How does an antibody hold on to a surface where greasy side chains sit among charges, amides and exposed backbone? That is the problem posed by the PRC barrel domain of the ribosome maturation factor RimM from Chromobacterium violaceum. Covering hydrocarbon is generally favorable, but every polar group covered along with it needs a replacement for the water it loses.

Here is the target: DGEYYWADLIGLSVVNQQGETLGKVDSLLETGANDVLVVKGGDGQQRLIPFVDQYVLEVVPAEGRILVDWGLDY

And here is our starting antibody Fv: VH: QVQLVQSGAEVKKPGASVKVSCKGSGYTFTRHFLHWVRQAPGQRLEWIGEINPYNGKTYYNQKFKGRVTLTVDISASTAYMELSSLRSEDTAVYYCARLFDPPGGGIAFDVWGQGTLVTVSS VL: DVVMTQSPLSLPVTPGEPASISCRSSQSVEHLPGLNLLNWYLQKPGQSPQLLIYGASNRASGVPDRFSGSGSGTDFTLKISRVEAEDVGVYYCMQVLQAPQTFGQGTKVEIK

The predicted pose of the binder on its target:
């Protein structure tokens, strides 16, 4: 229905519009204000991406991925 | 370089309103949430709320809900905080701060405005 | 709300000597093992706060390596290995795990 349980997001590959892989969703952080994707990259970096429409462009669980507007070197 | 520049000090009477501005420069204004924090004399820092400049969506500390309004003017790269029904205990320095996702993981305010003193006195 | 408690509240130091500041939270601010959403700020006299440490232990850009953060869960420490004159000011810990984000009372560091 357009809503996602957090468990459904864990493990999805996070890629940006340039085709770069930022990592996989390791968890979600629930701040009260916005949920935040905690993305763990193969480079050992963690990226914390607010789960809002400006950054999270498409969630495609069937394909194992999330498309984001986010840079590798944030 | 990234900067947040705030409007000048204000003196207000109880019951009035104040609107503090915060102009961002040196970065893409809509890509970073802005937060507002205040510090009354001799007191700890206190979080007021946040605004997403991309869509204008806000979240307020419940302590201030009903009295605070956060807005943005994207074309001017400027955020505003308006606090109404002022009381003497609202006397404080008000800061805007930019939310940042630093390398290695975390959430932090990396750039702060210089602060705006608001004095509420009869 | 998560209550942040610092100690000491006042810390007179001799230049060249170490300093240590404790911060305790009323509930864990660790989201995952190794991801502690705890920041340290320094507010020098007459200035706005500046970020020193994020994620409990990561130095922000430009922060000298004499500053270090440690701890997890509910207990955190900021250390200055050799205090310099420019280190005076009020140090605040801040949790950013959940809204409202909250700060400690501050620890005023000054040269004695």
């Amino acid at each position: 229905d357009g809503e996602y349980y957090w468990a459904d997001l864990i493990g999805l590959s996070v890629v940006n519009q340039q085709g770069e892989t930022l990592g996989k969703v390791d968890s979600l952080l629930e701040t009260g204000a916005n949920d935040v994707l905690v993305v763990k990259g193969g480079d050992g970096q963690q990226r914390l991406i607010p789960f809002v429409d400006q950054y999270v462009l498409e969630v495609v669980p069937a394909e194992g991925r999330i498309l984001v507007d986010w840079g590798l070197d944030y | 370089q990234v900067q947040l520049v705030q409007s000048g000090a204000e003196v207000k009477k109880p019951g009035a309103s104040v609107k503090v501005s915060c102009k961002g420069s040196g970065y893409t204004f809509t890509r970073h949430f802005l937060h507002w924090v205040r510090q009354a004399p001799g007191q700890r820092l206190e979080w007021i709320g946040e605004i997403n400049p991309y869509n204008g969506k806000t979240y307020y500390n419940q302590k201030f809900k009903g009295r605070v309004t956060l807005t943005v003017d994207i074309s001017a790269s400027t955020a505003y905080m308006e606090l109404s029904s002022l009381r003497s205990e609202d006397t404080a320095v008000y800061y805007c701060a930019r939310l940042f996702d630093p390398p290695g993981g975390g959430i932090a305010f990396d750039v702060w405005g210089q602060g705006t003193l608001v004095t509420v006195s009869s | 709300d998560v209550v942040m408690t610092q100690s000491p509240l006042s810390l007179p130091v001799t230049p060249g000597e170490p300093a240590s500041i404790s911060c305790r939270s009323s509930q864990s601010v660790e989201h995952l093992p190794g991801l502690n959403l705890l920041n340290w700020y320094l507010q020098k006299p007459g200035q706005s706060p500046q970020l020193l440490i994020y994620g409990a232990s990561n130095r922000a850009s430009g922060v000298p390596d004499r500053f270090s953060g440690s701890g997890s869960g509910t207990d955190f420490t900021l250390k200055i290995s050799r205090v310099e004159a420019e280190d005076v000011g009020v140090y605040y810990c801040m949790q950013v795990l959940q809204a409202p984000q909250t700060f400690g009372q501050g620890t005023k560091v000054e040269i004695k």

Residues are numbered sequentially along each chain, without an antibody numbering scheme, and I label the binder's residues heavy or light. All the structures and changes in binding I describe are computed, not measured. Each trial makes one or two swaps in the running best, which at first is the starting design.

For this binder, light L35Y is predicted to hinder binding severely. Light Leu35, in CDR-L1, rests against Val38 on a target strand. With tyrosine there, the complex cannot be placed reliably, so I can only suggest that the ring is too bulky. We keep leucine.

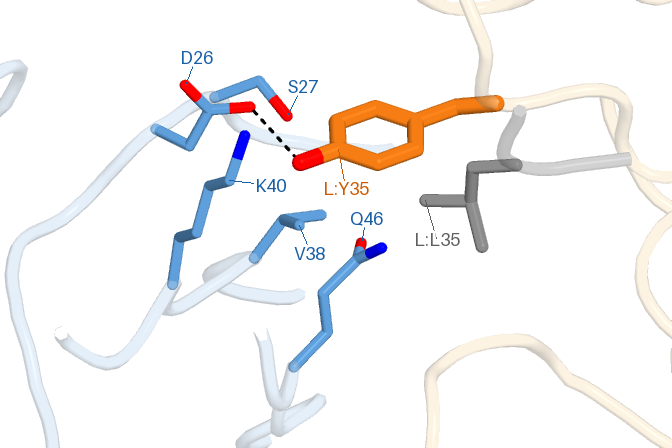
Light L35Y, with the old side chain gray, the new one orange, and target Asp26, Ser27, Val38, Lys40 and Gln46 blue. Each close-up shows one of several predicted models, with close polar atoms joined by dashes; the text goes by what most predictions agree on, which may be fewer bonds.

Next comes heavy I107D + light L97I, predicted to be far looser than the running best. Heavy Ile107 in CDR-H3 lies against target Leu48, while light Leu97 in CDR-L3 only grazes target Leu29, Glu30 and Thr31. The variant has no dependable pose. Putting a carboxylate against a leucine is a plausible cost, but we cannot separate the swaps, and both are dropped.

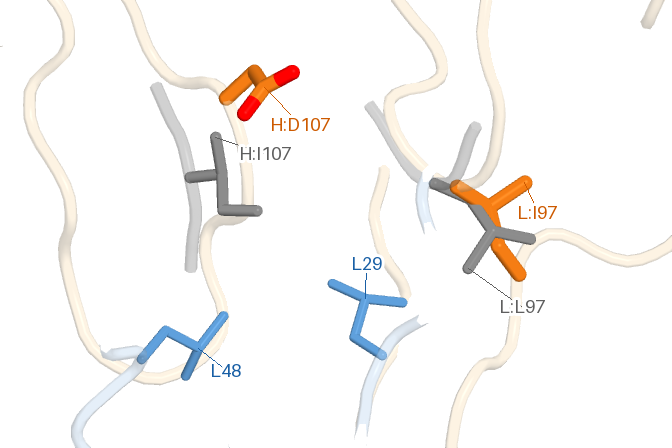
Heavy I107D + light L97I, laid onto the earlier pose, with target Leu29 and Leu48.

In the model, heavy R31D + heavy Y54F renders the binder less sticky toward the target. Heavy Arg31 in CDR-H1 forms a salt bridge with target Asp69 and hydrogen bonds to that residue's backbone, to Tyr55 and to Tyr74. Heavy Tyr54 in CDR-H2 leans on target Gln54. An aspartate might be repelled by Asp69, but the new arrangement is uncertain and either swap could be responsible. Neither stays.

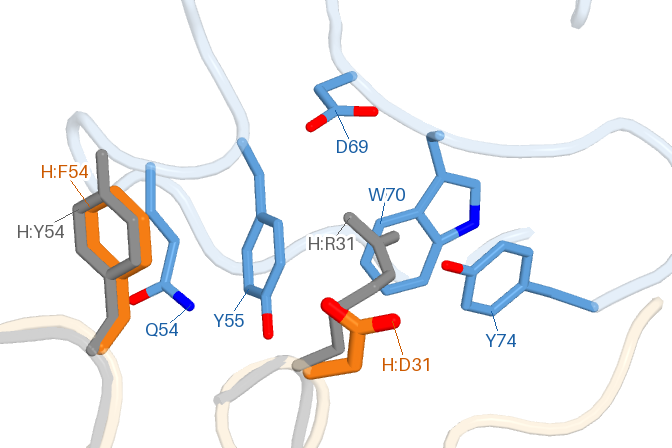
Heavy R31D + heavy Y54F, laid onto the earlier pose, with target Gln54, Tyr55, Asp69, Trp70 and Tyr74.

Light L32T is worth a look, because it leaves predicted binding about where it is. This CDR-L1 leucine skims target Asp26, Ser27, Val38 and Gln46, and threonine skims all but Val38. Such glancing contact apparently gives the side chain little to lose. The running best stands.

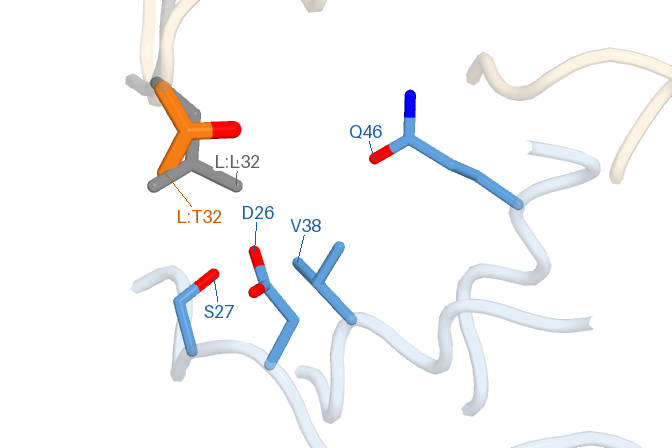
Light L32T beside target Asp26, Ser27, Val38 and Gln46.

After heavy D101F, predicted binding is far better than that of the running best. The CDR-H3 aspartate hydrogen bonds to the backbone of target Leu48, but also presses against Leu48 and Trp70, which are poor company for a charge. Phenylalanine gives up the bond and packs against both, plus target Pro50. Elsewhere, heavy Pro103 meets target Asp73, and light His31 loses its hydrogen bond to the backbone of target Leu28. I infer that covering this hydrophobic patch outweighs the lost bonds. We carry the swap forward.

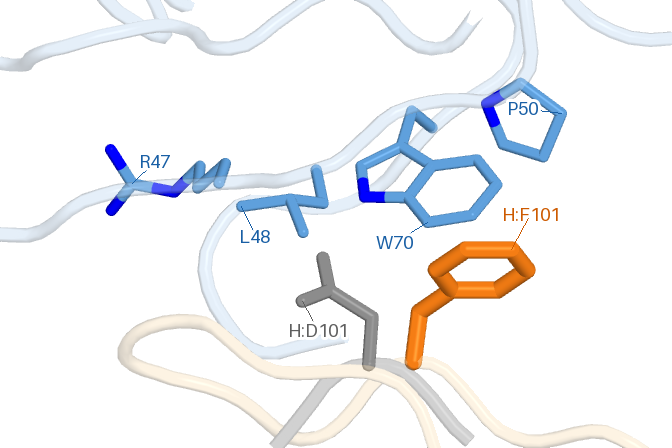
Heavy D101F with target Arg47, Leu48, Pro50 and Trp70.

Taken as a pair, light L32T + light Q101F appears to favor binding in the model. Light Gln101, in CDR-L3, has no lasting contact, whereas phenylalanine settles against Thr31 and Ala33 in a target loop. Light Leu32, by now packed against target Ser27 and Val38, becomes a threonine that hardly reaches the target. Light His31 regains its bond to target Leu28, and heavy Phe33 leaves target Asn34. Since L32T alone is neutral in the earlier background, the new ring is the likelier contributor. Both swaps join the running best.

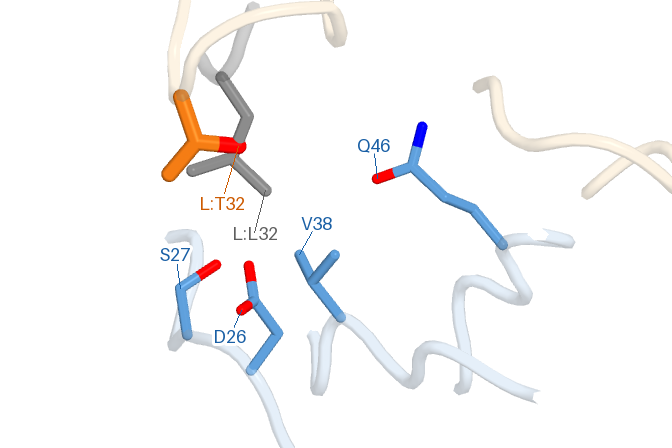
Light L32T with target Asp26, Ser27, Val38 and Gln46.

For this binder, heavy E50R + heavy F101I is expected to hinder binding greatly. Heavy Glu50 in CDR-H2 hydrogen bonds to target Asn34; arginine turns instead to Ala33. At heavy 101, the ring now spans target Val36, Leu48, Pro50, Trp70 and Tyr74, and isoleucine loses Val36 and Tyr74. Neighbors shift too, with heavy Phe33 leaving target Pro50 and light Leu35 leaving target Leu48. The smaller side chain, the reversed charge or both may be at fault, and we keep neither.

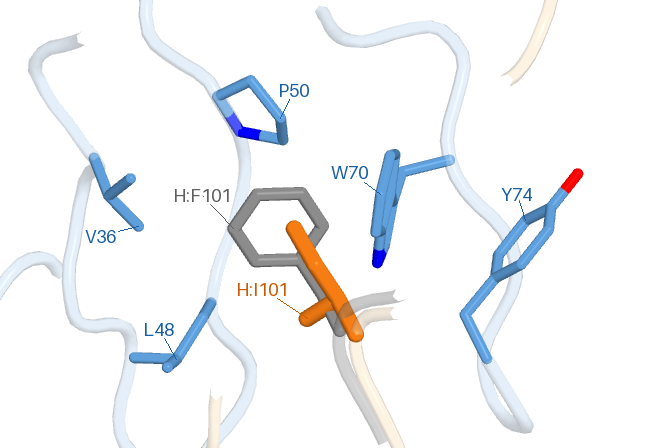
Heavy F101I among target Val36, Leu48, Pro50, Trp70 and Tyr74.

Now consider heavy I107M + light Q98Y, probably indistinguishable from the running best in predicted binding. Methionine exchanges isoleucine's packing against target Leu48 for faint contact with Leu29, Thr31 and Leu48. Light 98 merely brushes target Thr31 either way, and light Phe101 slips off target Ala33. Heavy 107 seems to tolerate another nonpolar side chain, but the pair is not adopted.

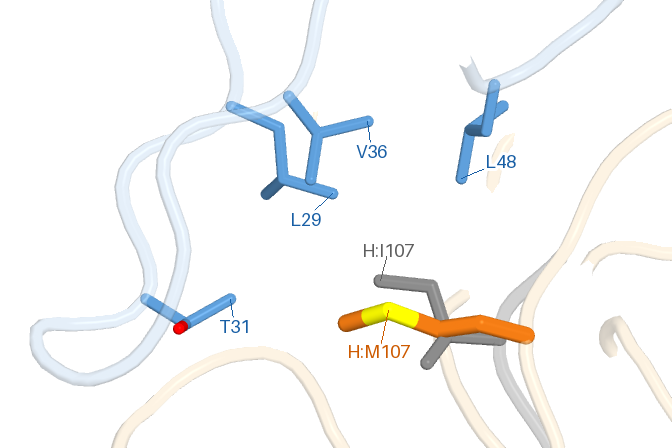
Heavy I107M near target Leu29, Thr31, Val36 and Leu48.

Heavy T30G renders the modelled binder no more or less sticky. This CDR-H1 residue hydrogen bonds to target Gln54 through its backbone, which glycine can do equally well. Elsewhere, heavy Gly104 gains a bond to target Gln45 while light His31 loses its bond to target Leu28. The threonine side chain looks dispensable, though it stays.

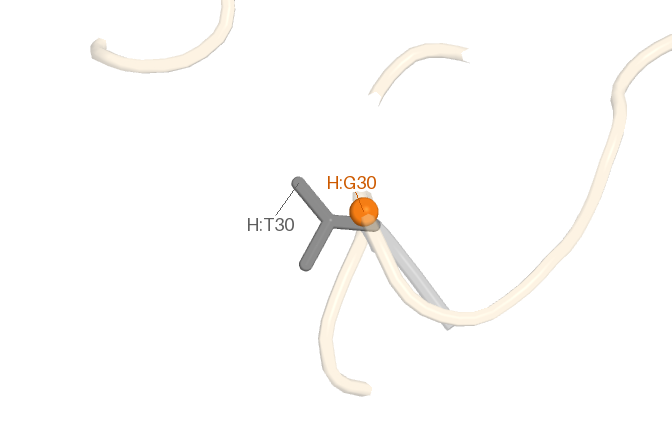
Heavy T30G, with no target residue close enough to be drawn.

Heavy G104P is worth a look, because it improves predicted binding. The CDR-H3 glycine makes a backbone hydrogen bond with target Gln46. Proline loses it and only grazes target Gln45 and Gln46, while heavy Phe101 loses touch with target Val36. So the contacts don't explain the gain. Proline restricts the backbone and may hold the loop in a useful shape, but that is conjecture. This becomes the running best.

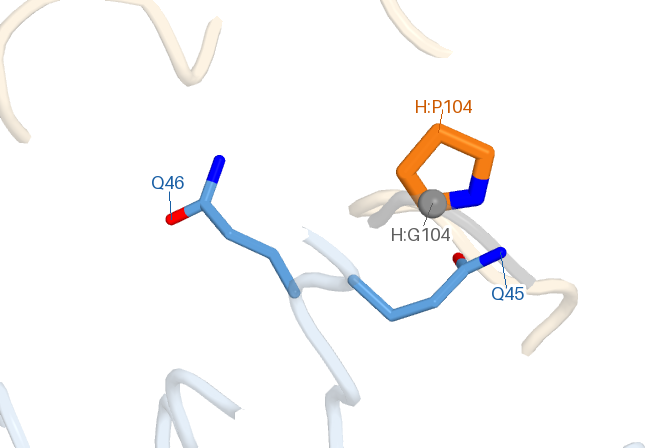
Heavy G104P beside target Gln45 and Gln46.

After heavy R31L, computed binding is on par with that of the running best. Leucine forfeits the salt bridge and hydrogen bond to target Asp69, keeps the backbone bond to target Tyr55, and shifts its packing from Tyr55 to Gln54. Heavy Tyr54 also picks up target Asp53. Perhaps the new packing compensates, or perhaps the salt bridge is worth little. Arginine remains.

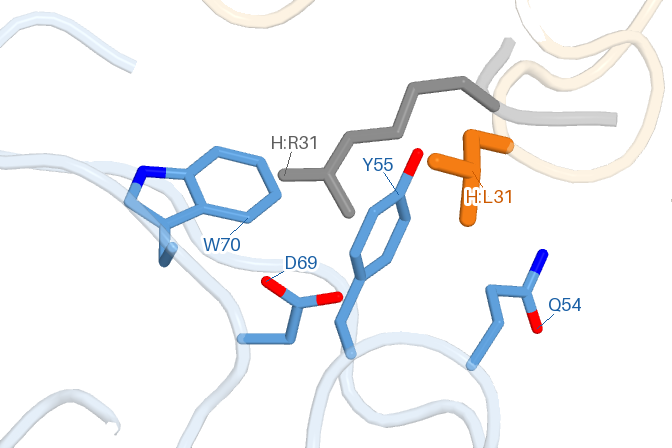
Heavy R31L with target Gln54, Tyr55, Asp69 and Trp70.

Taken on its own, heavy R31N appears binding-neutral in the prediction. Asparagine retains only the backbone bond to target Tyr55, with no new packing to compensate. That suggests the salt bridge adds little overall, as often happens when water competes for both charges. Again we stay with arginine.

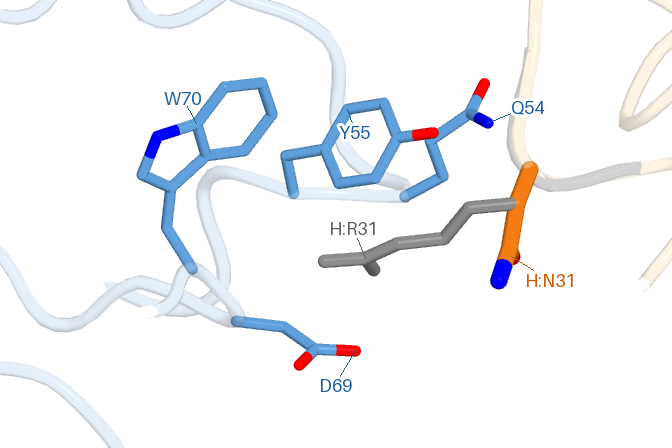
Heavy R31N with target Gln54, Tyr55, Asp69 and Trp70.

For this binder, heavy Y59F is predicted to be binding-neutral. Either ring, in CDR-H2, lies against target Gly32 and Ala33, small residues that let a flat side chain come close. The hydroxyl seems to contribute little, and the running best is unchanged.

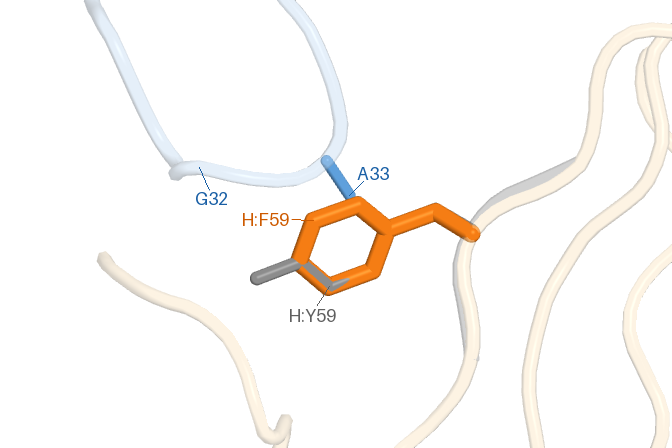
Heavy Y59F against target Gly32 and Ala33.

Next is heavy P104L + light A99G, probably looser than the running best as modelled. Leucine just brushes target Gln46, and glycine preserves the backbone bond from light Ala99, in CDR-L3, to target Thr31. Light Phe101 loses target Ala33, although heavy Arg31 and Phe33 gain contacts with target Tyr74 and Asn34, respectively. Both swaps allow more backbone freedom, which could make the loops costlier to order, but neither is tested alone. We discard the pair.

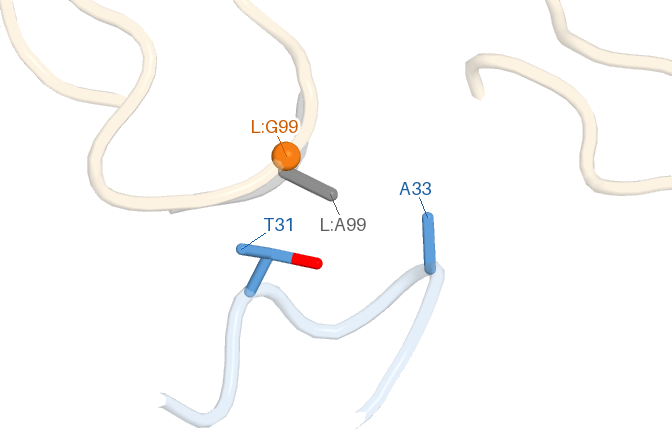
Light A99G near target Thr31 and Ala33.

Heavy E50Q leaves the binder about as sticky as before, by prediction. Glutamine hydrogen bonds to target Asn34 just as glutamate does, so a polar partner seems sufficient here, without the negative charge. We retain glutamate.

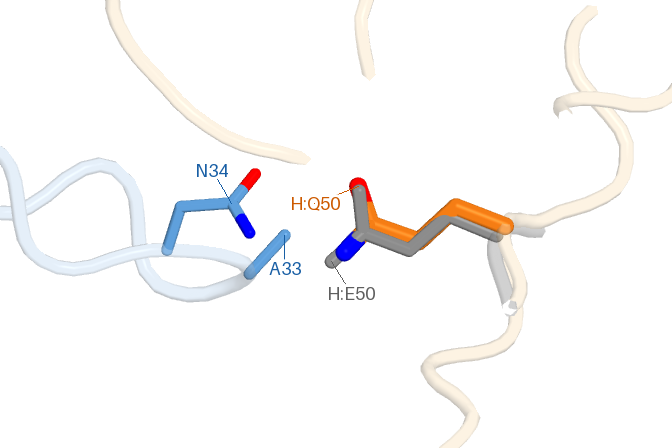
Heavy E50Q beside target Ala33 and Asn34.

Light L35K is worth a look, because it impairs predicted binding. Leucine covers target Val38 and Leu48; lysine abandons both for Gln46. Light Thr32 gains a hydrogen bond to that glutamine, while light His31 loses one to target Ser27. Together with the tyrosine trial, this suggests a spot suited to a compact, nonpolar side chain. Leucine stays.

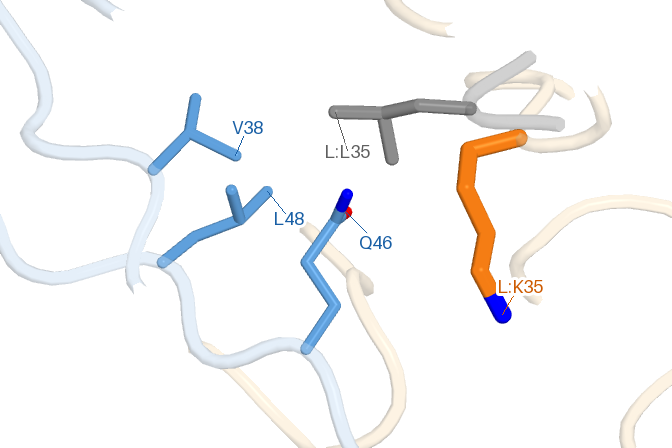
Light L35K with target Val38, Gln46 and Leu48.

After heavy R31K, expected binding is on par with that of the running best. Lysine keeps the salt bridge to target Asp69 and the backbone bond to Tyr55, but loses arginine's other contacts. Heavy Tyr54 gains target Asp53, and heavy Thr30 loses its bond to target Gln54. With leucine, asparagine and lysine all comparable to arginine, the position looks permissive, and we leave it alone.

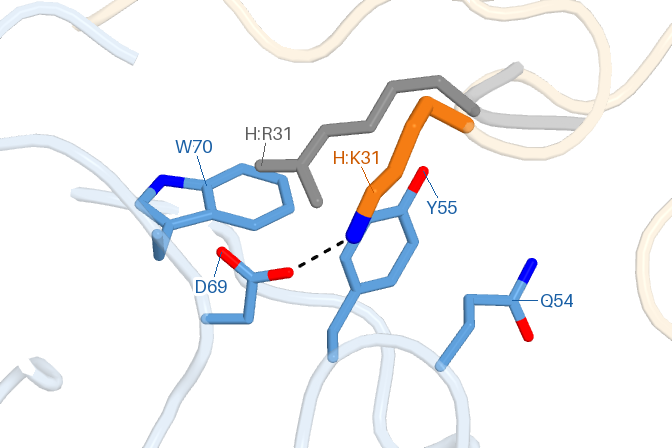
Heavy R31K with target Gln54, Tyr55, Asp69 and Trp70.

The best design overall therefore carries heavy D101F + heavy G104P + light L32T + light Q101F. It is predicted to bind far better than the start, and its interface is modelled with confidence.

Here is its sequence: VH: QVQLVQSGAEVKKPGASVKVSCKGSGYTFTRHFLHWVRQAPGQRLEWIGEINPYNGKTYYNQKFKGRVTLTVDISASTAYMELSSLRSEDTAVYYCARLFFPPPGGIAFDVWGQGTLVTVSS VL: DVVMTQSPLSLPVTPGEPASISCRSSQSVEHTPGLNLLNWYLQKPGQSPQLLIYGASNRASGVPDRFSGSGSGTDFTLKISRVEAEDVGVYYCMQVLQAPFTFGQGTKVEIK

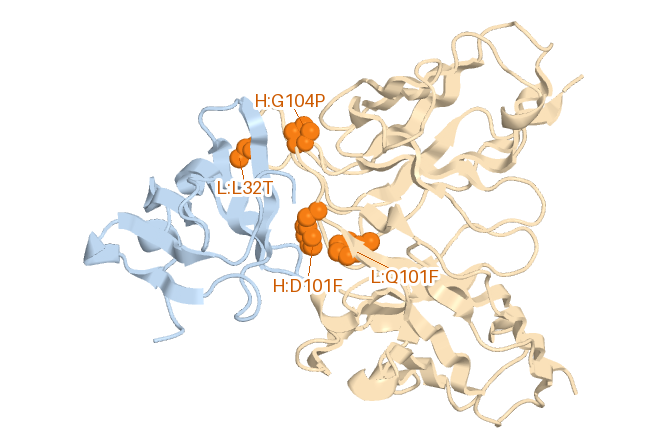
The whole final complex, with the target pale blue, the binder pale orange, and side chains that differ from the start as orange spheres.

So what does this target want? Above all, the predictions favor an aromatic ring at heavy 101, over target Leu48, Pro50, Trp70 and Tyr74. Nearby, they favor nonpolar side chains: leucine at light 35, and isoleucine or methionine at heavy 107. They also favor proline at heavy 104, possibly for loop shape, and probably phenylalanine at light 101, against target Thr31 and Ala33.

Hydrogen bonds complete the modelled interface. Heavy 30, 31 and 105 and light 99 use their backbones, while light His31, heavy Asn52 and an acid or amide at heavy 50 supply polar partners. There is room to vary the side chains at heavy 30 and 31 and light 32, and either tested ring serves at heavy 59.

The predictions disfavor aspartate at heavy 101 and lysine or tyrosine at light 35. With less certainty, because the swaps come in pairs, they also argue against aspartate at heavy 31 or 107, arginine at heavy 50, trading the heavy 101 ring for isoleucine, and making CDR-H3 and CDR-L3 more flexible together.